Engineer: The target is a family 9 carbohydrate-binding protein from Caldicoprobacter, or possibly one domain of it: MRIFYSETRFYLLFKAFEQEIRAECLNINDPVCTDSCVEFFFNPDPEHDDRYINFEINPIGAFLLGIGADRYSRVLINDASPEIFDITTSVTKGSVQSYKGPLWTVEYFNSLLFYREILWRAGFSLW

The starting design is a 63-residue minibinder: MFNFIIRRTAGALEVDVYVQFEDEPEPREAARITIYPDGSSDLVENGVPGVRVSVDPDADDDQ

Here is the predicted structure of the unmutated complex.
Amino acid sequence: MRIFYSETRFYLLFKAFEQEIRAECLNINDPVCTDSCVEFFFNPDPEHDDRYINFEINPIGAFLLGIGADRYSRVLINDASPEIFDITTSVTKGSVQSYKGPLWTVEYFNSLLFYREILWRAGFSLW
Amino acid sequence: MFNFIIRRTAGALEVDVYVQFEDEPEPREAARITIYPDGSSDLVENGVPGVRVSVDPDADDDQ
């Protein structure tokens, strides 16, 4: 899919059905794959670019954001403000210990304009 | 076309995809993806114009 020229966002709602969770990561680009997490890889222009945006997020909203064509060329984006993604979670830092299932949720927005800027900085442009 | 590479957690995973066009007041539900514990998946698309969703279960994402 290619989303045209006005600012367009896509919004993801993850529902992960797990009885027990781990959420120890707190900071942007911590290794959230060591926690309970959901992962999203997105290529906004597969016809012209072979790179994916990699977004990984744990139950309390700590996330990792990367870009690359594969794991060897992948770089982390350290200057993304969490507010860009407007993250909402069903579990908070204060409620992790009381979690009893059956599911946890993460909702967030993805801005195509923001992702196009990231791709441009990395040396390819979306023409 | 969105290419999703979704890594499962320990249980089932449901993903709802919405697209928010700037000139529309409400997001449109474009797709629902379900990943079952056995690795199988379902995709339901709602035919949003200009939006296609695909699922790629063969993730290379262990970083």

How does it sit?

Analyst: Its first two strands pair with the target's backbone. The first runs along target Phe41, with binder Arg7 forming a salt bridge to target Glu39. The second follows the target from Arg9 to Phe17, laying hydrophobic side chains against Leu12, Phe14 and Ala16. All structures and binding changes here come from a model's predictions, not from measurement.

Engineer: Does proline in place of binder Ala12 help, hurt or do neither?

Analyst: It helps predicted binding, and this design becomes the parent. Both residues rest against target Phe17 and hydrogen-bond to its backbone. Proline probably stiffens the loop leading into the second strand. Elsewhere, binder Asn3 gains a hydrogen bond to target Tyr52, and binder Arg7 a backbone bond to target Glu39.

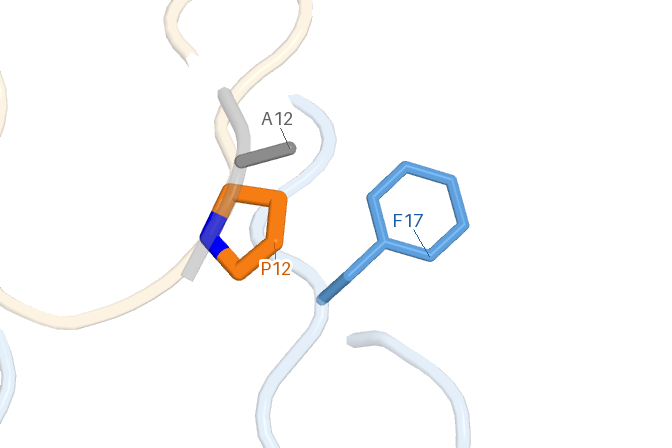
Proline replaces binder Ala12 beside target Phe17, with the old side chain gray, the new one orange and the target blue. Throughout, dashed lines are the polar contacts of just the one model drawn; the text follows the consensus of the predictions, so the two can differ.

Engineer: True or false: tyrosine in place of binder Val17 weakens predicted binding.

Analyst: False; it barely shifts, so the parent stays. Valine on the second strand touches target Leu12, and the larger ring also reaches Phe10. However, binder Asn3 loses its hydrogen bond to target Tyr52, which may offset the extra packing.

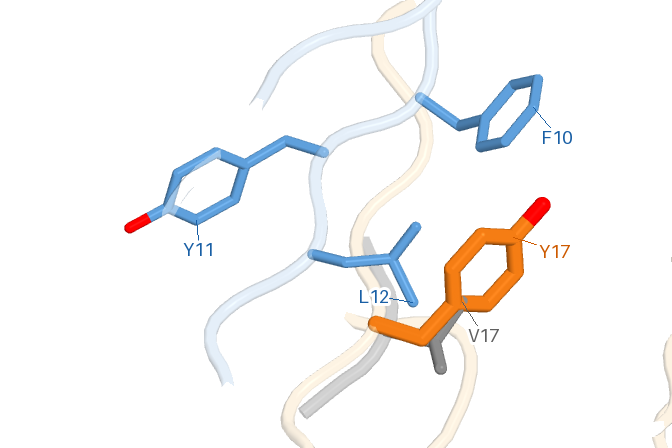
Tyrosine replaces binder Val17 near target Phe10, Tyr11 and Leu12.

Engineer: How would you characterise glutamate in place of binder Val15, with asparagine in place of Glu22?

Analyst: Very unfavourable: predicted binding suffers badly. In the loop, Asn22 removes a like-charge pairing with target Glu7 and bonds to its backbone. On the second strand, though, Glu15 puts a charge against target Phe14, where valine offered a hydrophobic surface. That is the likelier culprit, though the swaps aren't separated.

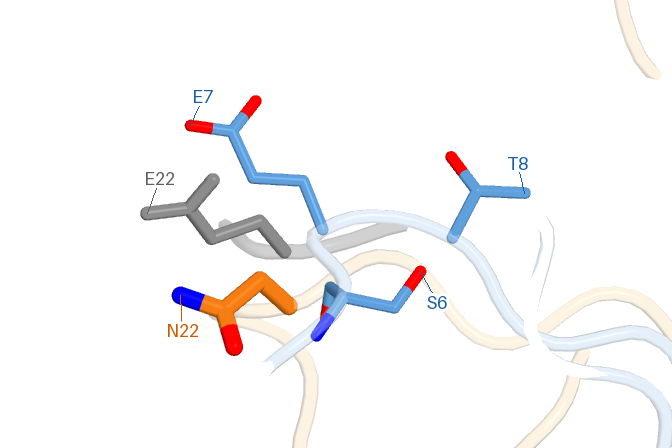
Asparagine replaces binder Glu22 near target Ser6, Glu7 and Thr8.

Engineer: Would glutamate in place of binder Asn3 bind more weakly than the parent, or more strongly?

Analyst: More strongly, by prediction, and it is carried forward. This first-strand position keeps its backbone bond to target Asn43 and its hydrogen bond to Tyr52, while leaving Pro46. The longer side chain may meet the tyrosine more comfortably. Binder Phe4 and Val19 also pick up target Phe40 and Phe10, respectively.

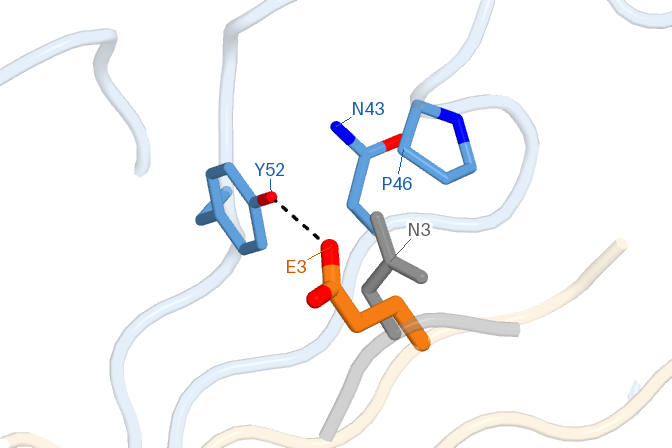
Glutamate replaces binder Asn3 near target Asn43, Pro46 and Tyr52.

Engineer: Sort tyrosine in place of binder Phe4: stronger, weaker or no change?

Analyst: Weaker, the model says, so it is dropped. Phenylalanine on the first strand nestles among target Phe10, Leu12, Phe40 and Phe42. Tyrosine loses all four, instead touching target Tyr52 and bonding to the backbone of Phe41. Its hydroxyl is presumably costly to bury in such an oily pocket.

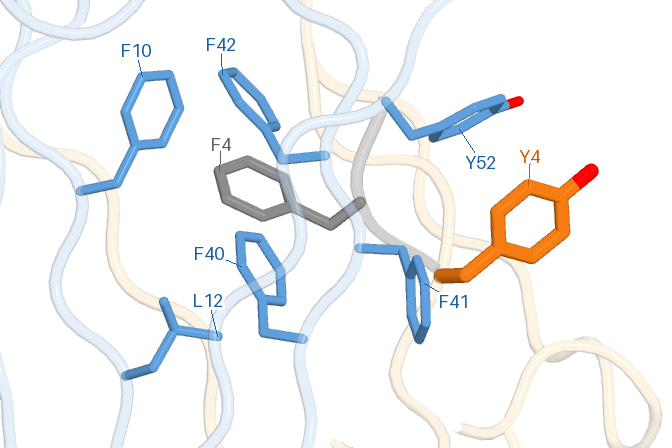
Tyrosine replaces binder Phe4, shown with target Phe10, Leu12, Phe40, Phe41, Phe42 and Tyr52.

Engineer: Would histidine in place of binder Glu3 count as affinity maturation?

Analyst: No, predicted affinity stays flat, and Glu3 remains. Histidine keeps the hydrogen bonds to target Asn43 and Tyr52 and adds contact with Pro46. A negative charge therefore seems unnecessary; what both offer is a polar group with more reach than asparagine.

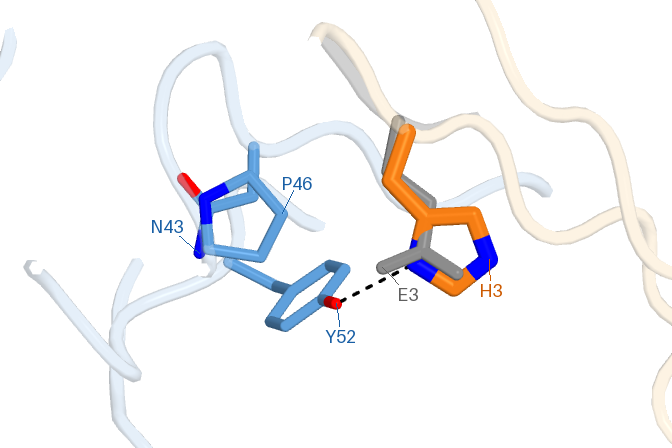
Histidine replaces binder Glu3 near target Asn43, Pro46 and Tyr52.

Engineer: Rate alanine in place of binder Glu22: helpful, harmful or neutral?

Analyst: Neutral in the prediction, so the parent holds. Alanine still touches target Glu7 and adds Ser6. Removing the acid brings no benefit, suggesting that repulsion at this loop matters little.

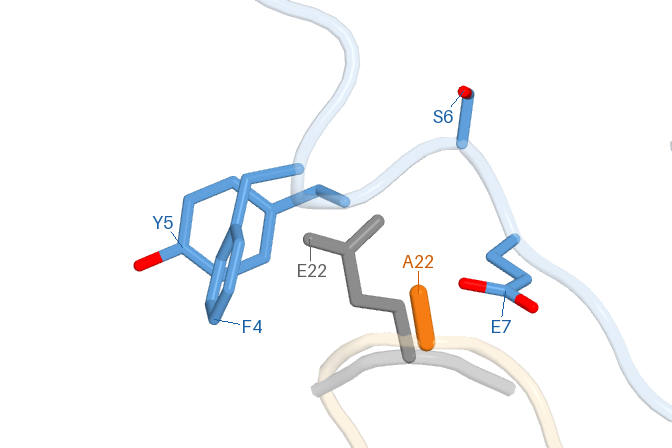
Alanine replaces binder Glu22 near target Phe4, Tyr5, Ser6 and Glu7.

Engineer: True or false: methionine in place of binder Phe4, with asparagine in place of Leu13, makes a weaker binder.

Analyst: True, it is predicted to be much weaker. Methionine keeps target Leu12, Phe40 and Phe42 but misses Phe10. On the second strand, leucine sat against target Ala16, whereas polar asparagine only grazes that stretch. Both swaps thin the hydrophobic packing, and either could be responsible.

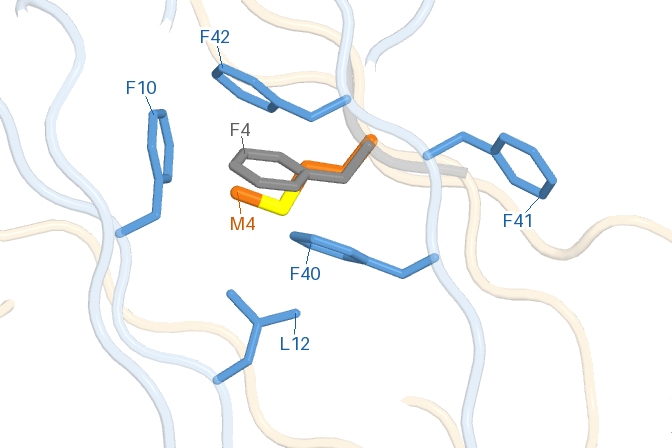
Methionine replaces binder Phe4 near target Phe10, Leu12, Phe40, Phe41 and Phe42.

Engineer: What is the effect of alanine in place of binder Pro12, with threonine in place of Asp16?

Analyst: Strongly unfavourable for modelled binding. Ala12 keeps its contacts with target Phe17, and Thr16, on the second strand, keeps the backbone bond to target Leu13. Farther off, binder Phe4 loses target Leu12 and binder Ile5 loses its packing on target Phe41. A looser loop might unsettle both strands, but this pair alone can't show that.

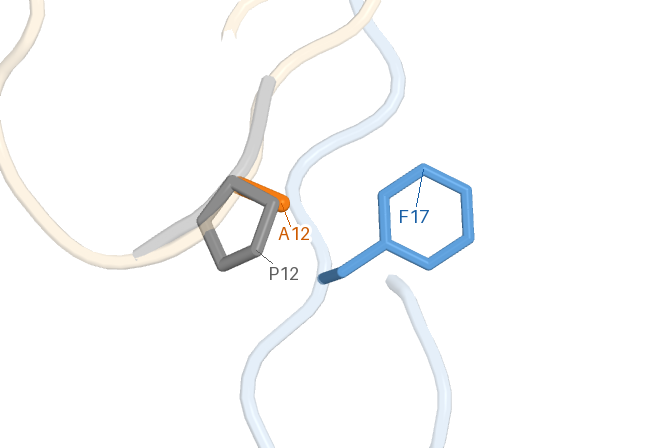
Alanine replaces binder Pro12 beside target Phe17.

Engineer: Would methionine in place of binder Pro12 come out weaker than the parent, or stronger?

Analyst: Far weaker, the model predicts, so proline stays. Methionine makes the same contacts with target Phe17, which therefore don't explain the drop. Proline outdoing both alanine and methionine suggests that its constraint on the backbone is what counts.

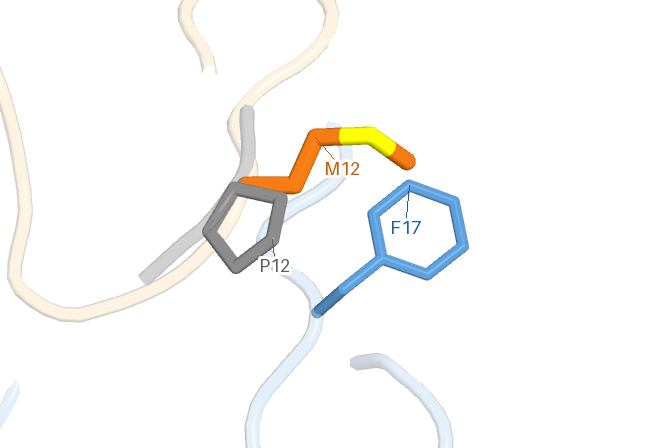
Methionine replaces binder Pro12 beside target Phe17.

Engineer: Where do you put proline in place of binder Phe2, with threonine in place of Gly11: stronger, weaker or unchanged?

Analyst: Stronger in the prediction, and both swaps enter the parent. Just ahead of the first strand, Pro2 keeps target Phe10, Phe42 and Pro44 but gives up Leu112. Thr11, like glycine, hardly meets the target, yet its loop settles closer: binder Thr9 bonds to the backbone of target Cys37, and binder Ala10 rests on target Glu18. Both swaps may reduce flexibility, and neither can be credited alone.

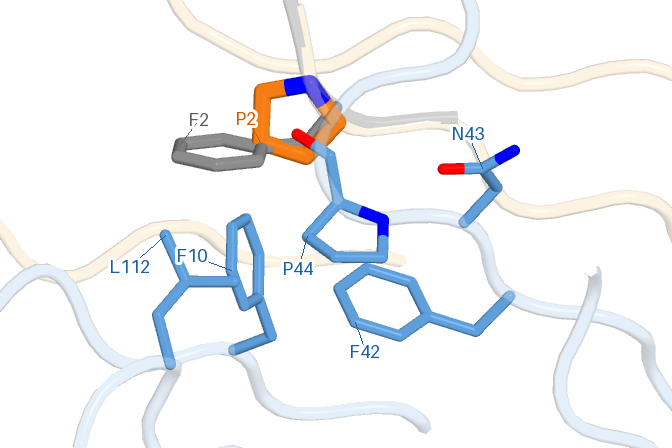
Proline replaces binder Phe2 near target Phe10, Phe42, Asn43, Pro44 and Leu112.

Engineer: Does glutamate in place of binder Asp42 mature affinity?

Analyst: No, computed affinity is level, and the swap isn't kept. Neither acid, on the binder's fourth strand, makes lasting contact with the target.

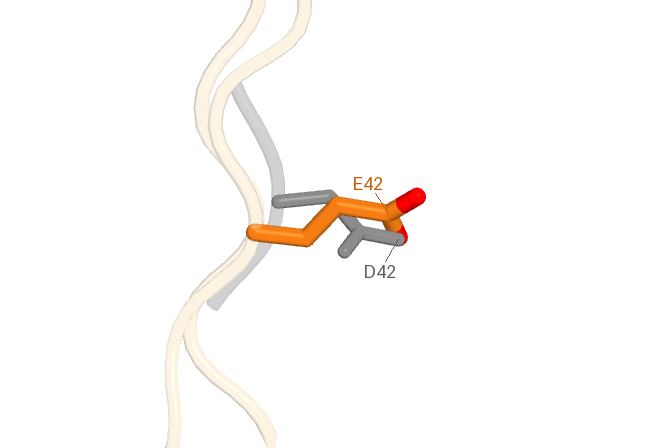
Glutamate replaces binder Asp42, with no target residue close enough to draw.

Engineer: Does leucine in place of binder Pro27 help, hurt or make no difference?

Analyst: It makes no real difference to predicted binding. Leucine reaches from its loop to target Tyr11, which proline doesn't reliably touch in this parent. That peripheral contact apparently adds little, and Pro27 stays.

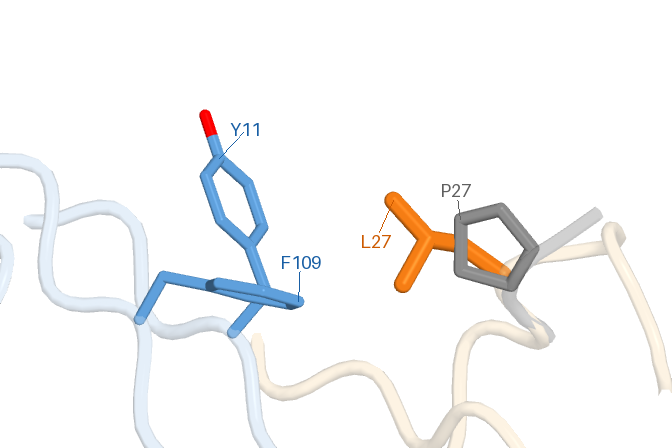
Leucine replaces binder Pro27 near target Tyr11 and Phe109.

Engineer: True or false: arginine in place of binder Thr34 weakens binding.

Analyst: True, as modelled, so it is set aside. Neither residue on this third strand holds onto the target. Yet binder Thr9 and Ala10 lose target Cys37 and Glu18, while binder Thr11 moves onto target Ala16 and Glu18. The effect looks indirect, perhaps because threonine's branched side chain supports the binder's own sheet.

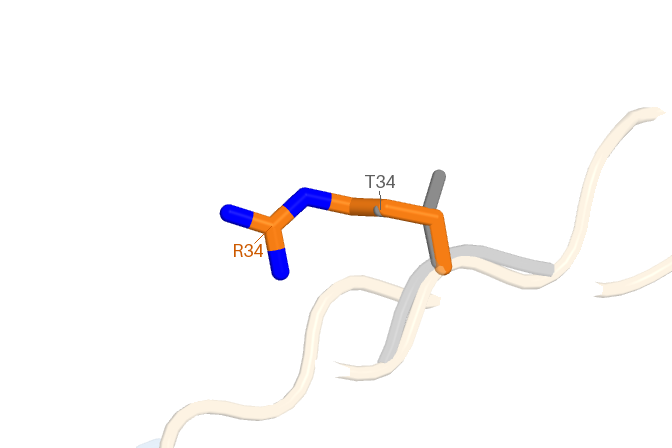
Arginine replaces binder Thr34, with no target residue close enough to draw.

Engineer: How would you describe the effect of valine in place of binder Ile33?

Analyst: Neutral: predicted binding is essentially unaltered, and the parent stands. This third-strand position has no stable target contact either way, and valine preserves its branched, hydrophobic character.

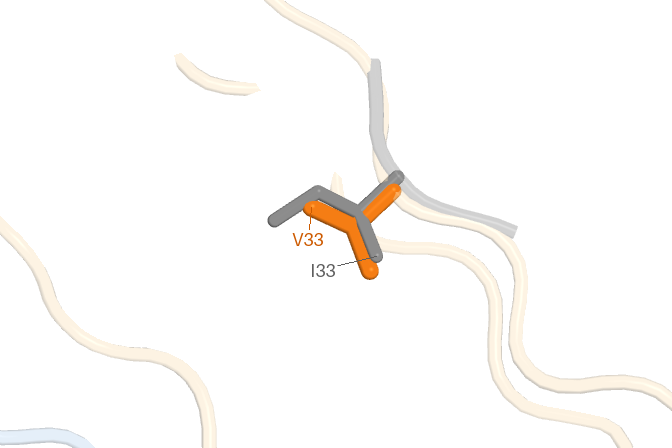
Valine replaces binder Ile33, with no target residue close enough to draw.

Engineer: With valine in place of both binder Ile6 and Leu13, is binding weaker or stronger?

Analyst: Much weaker, by prediction. Ile6 on the first strand reaches target Phe14, and the shorter valine does not. Val13 still touches target Ala16, but binder Thr9 and Ala10 again lose target Cys37 and Glu18. Trimming these side chains probably leaves the interface underfilled, though I can't divide the blame.

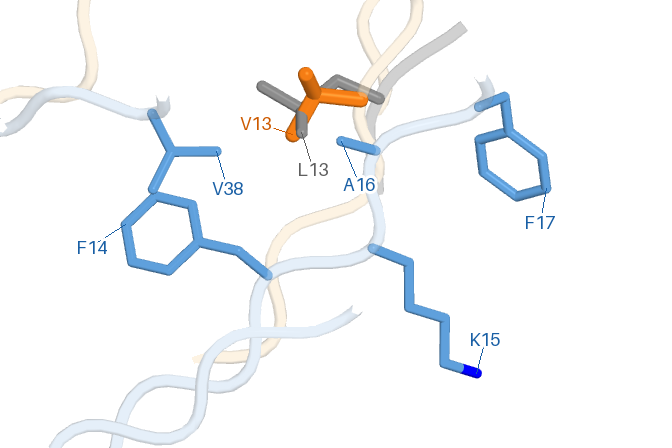
Valine replaces binder Leu13 near target Phe14, Lys15, Ala16, Phe17 and Val38.

Engineer: Sort threonine in place of binder Asp16, by itself: stronger, weaker or no change?

Analyst: No predicted change, so Asp16 stays. The backbone bond to target Leu13 persists, while binder Glu14 trades contact with target Phe17 for a salt bridge to Lys15. Although the parent has since changed, this points to losing Pro12 as the reason the earlier pair fared badly.

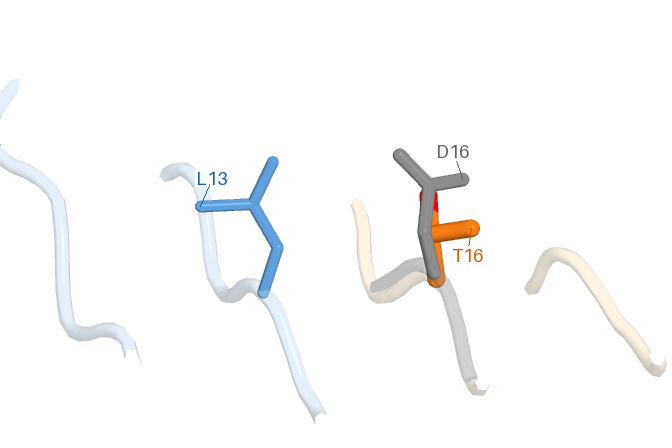
Threonine replaces binder Asp16 beside target Leu13.

Engineer: Which design comes out best overall?

Analyst: The one carrying Pro2, Glu3, Thr11 and Pro12. Its interface is confidently modelled, and it is predicted to bind far better than the start: MPEFIIRRTATPLEVDVYVQFEDEPEPREAARITIYPDGSSDLVENGVPGVRVSVDPDADDDQ

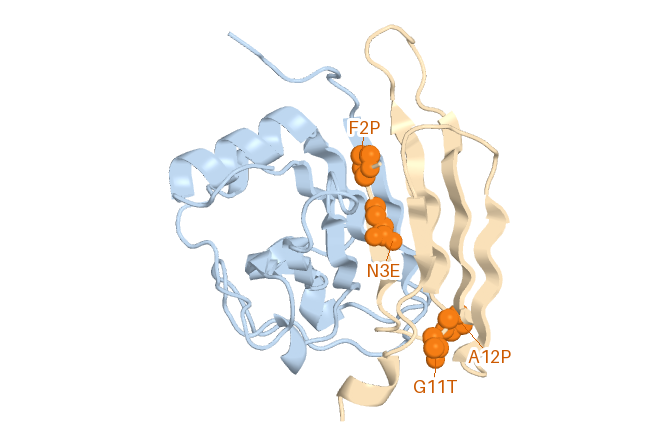
The final complex has the target in pale blue, the binder in pale orange and side chains that differ from the start as orange spheres.

Engineer: So what does this target want from a binder?

Analyst: The predictions favour two strands paired with its backbone, through binder positions 3, 5 and 7 and positions 14, 16, 18 and 20, with hydrophobic side chains filling in between. Phenylalanine suits binder position 4, in the pocket of target Phe10, Leu12, Phe40 and Phe42. Binder Ile6 and Val15 cover target Phe14, and binder Leu13 covers target Ala16, though the evidence for those three comes from paired swaps.

They also favour proline at binder position 12, Pro2 together with Thr11, and glutamate or histidine at position 3 to meet target Tyr52. Binder Arg7 keeps its salt bridge to target Glu39, but no swap tests it.

They count against a hydroxyl on the Phe4 ring, replacing Pro12, and arginine at binder position 34. Shortening the hydrophobic side chains at the interface, or making them polar, also looks costly, while extra contacts at the rim bring little predicted gain.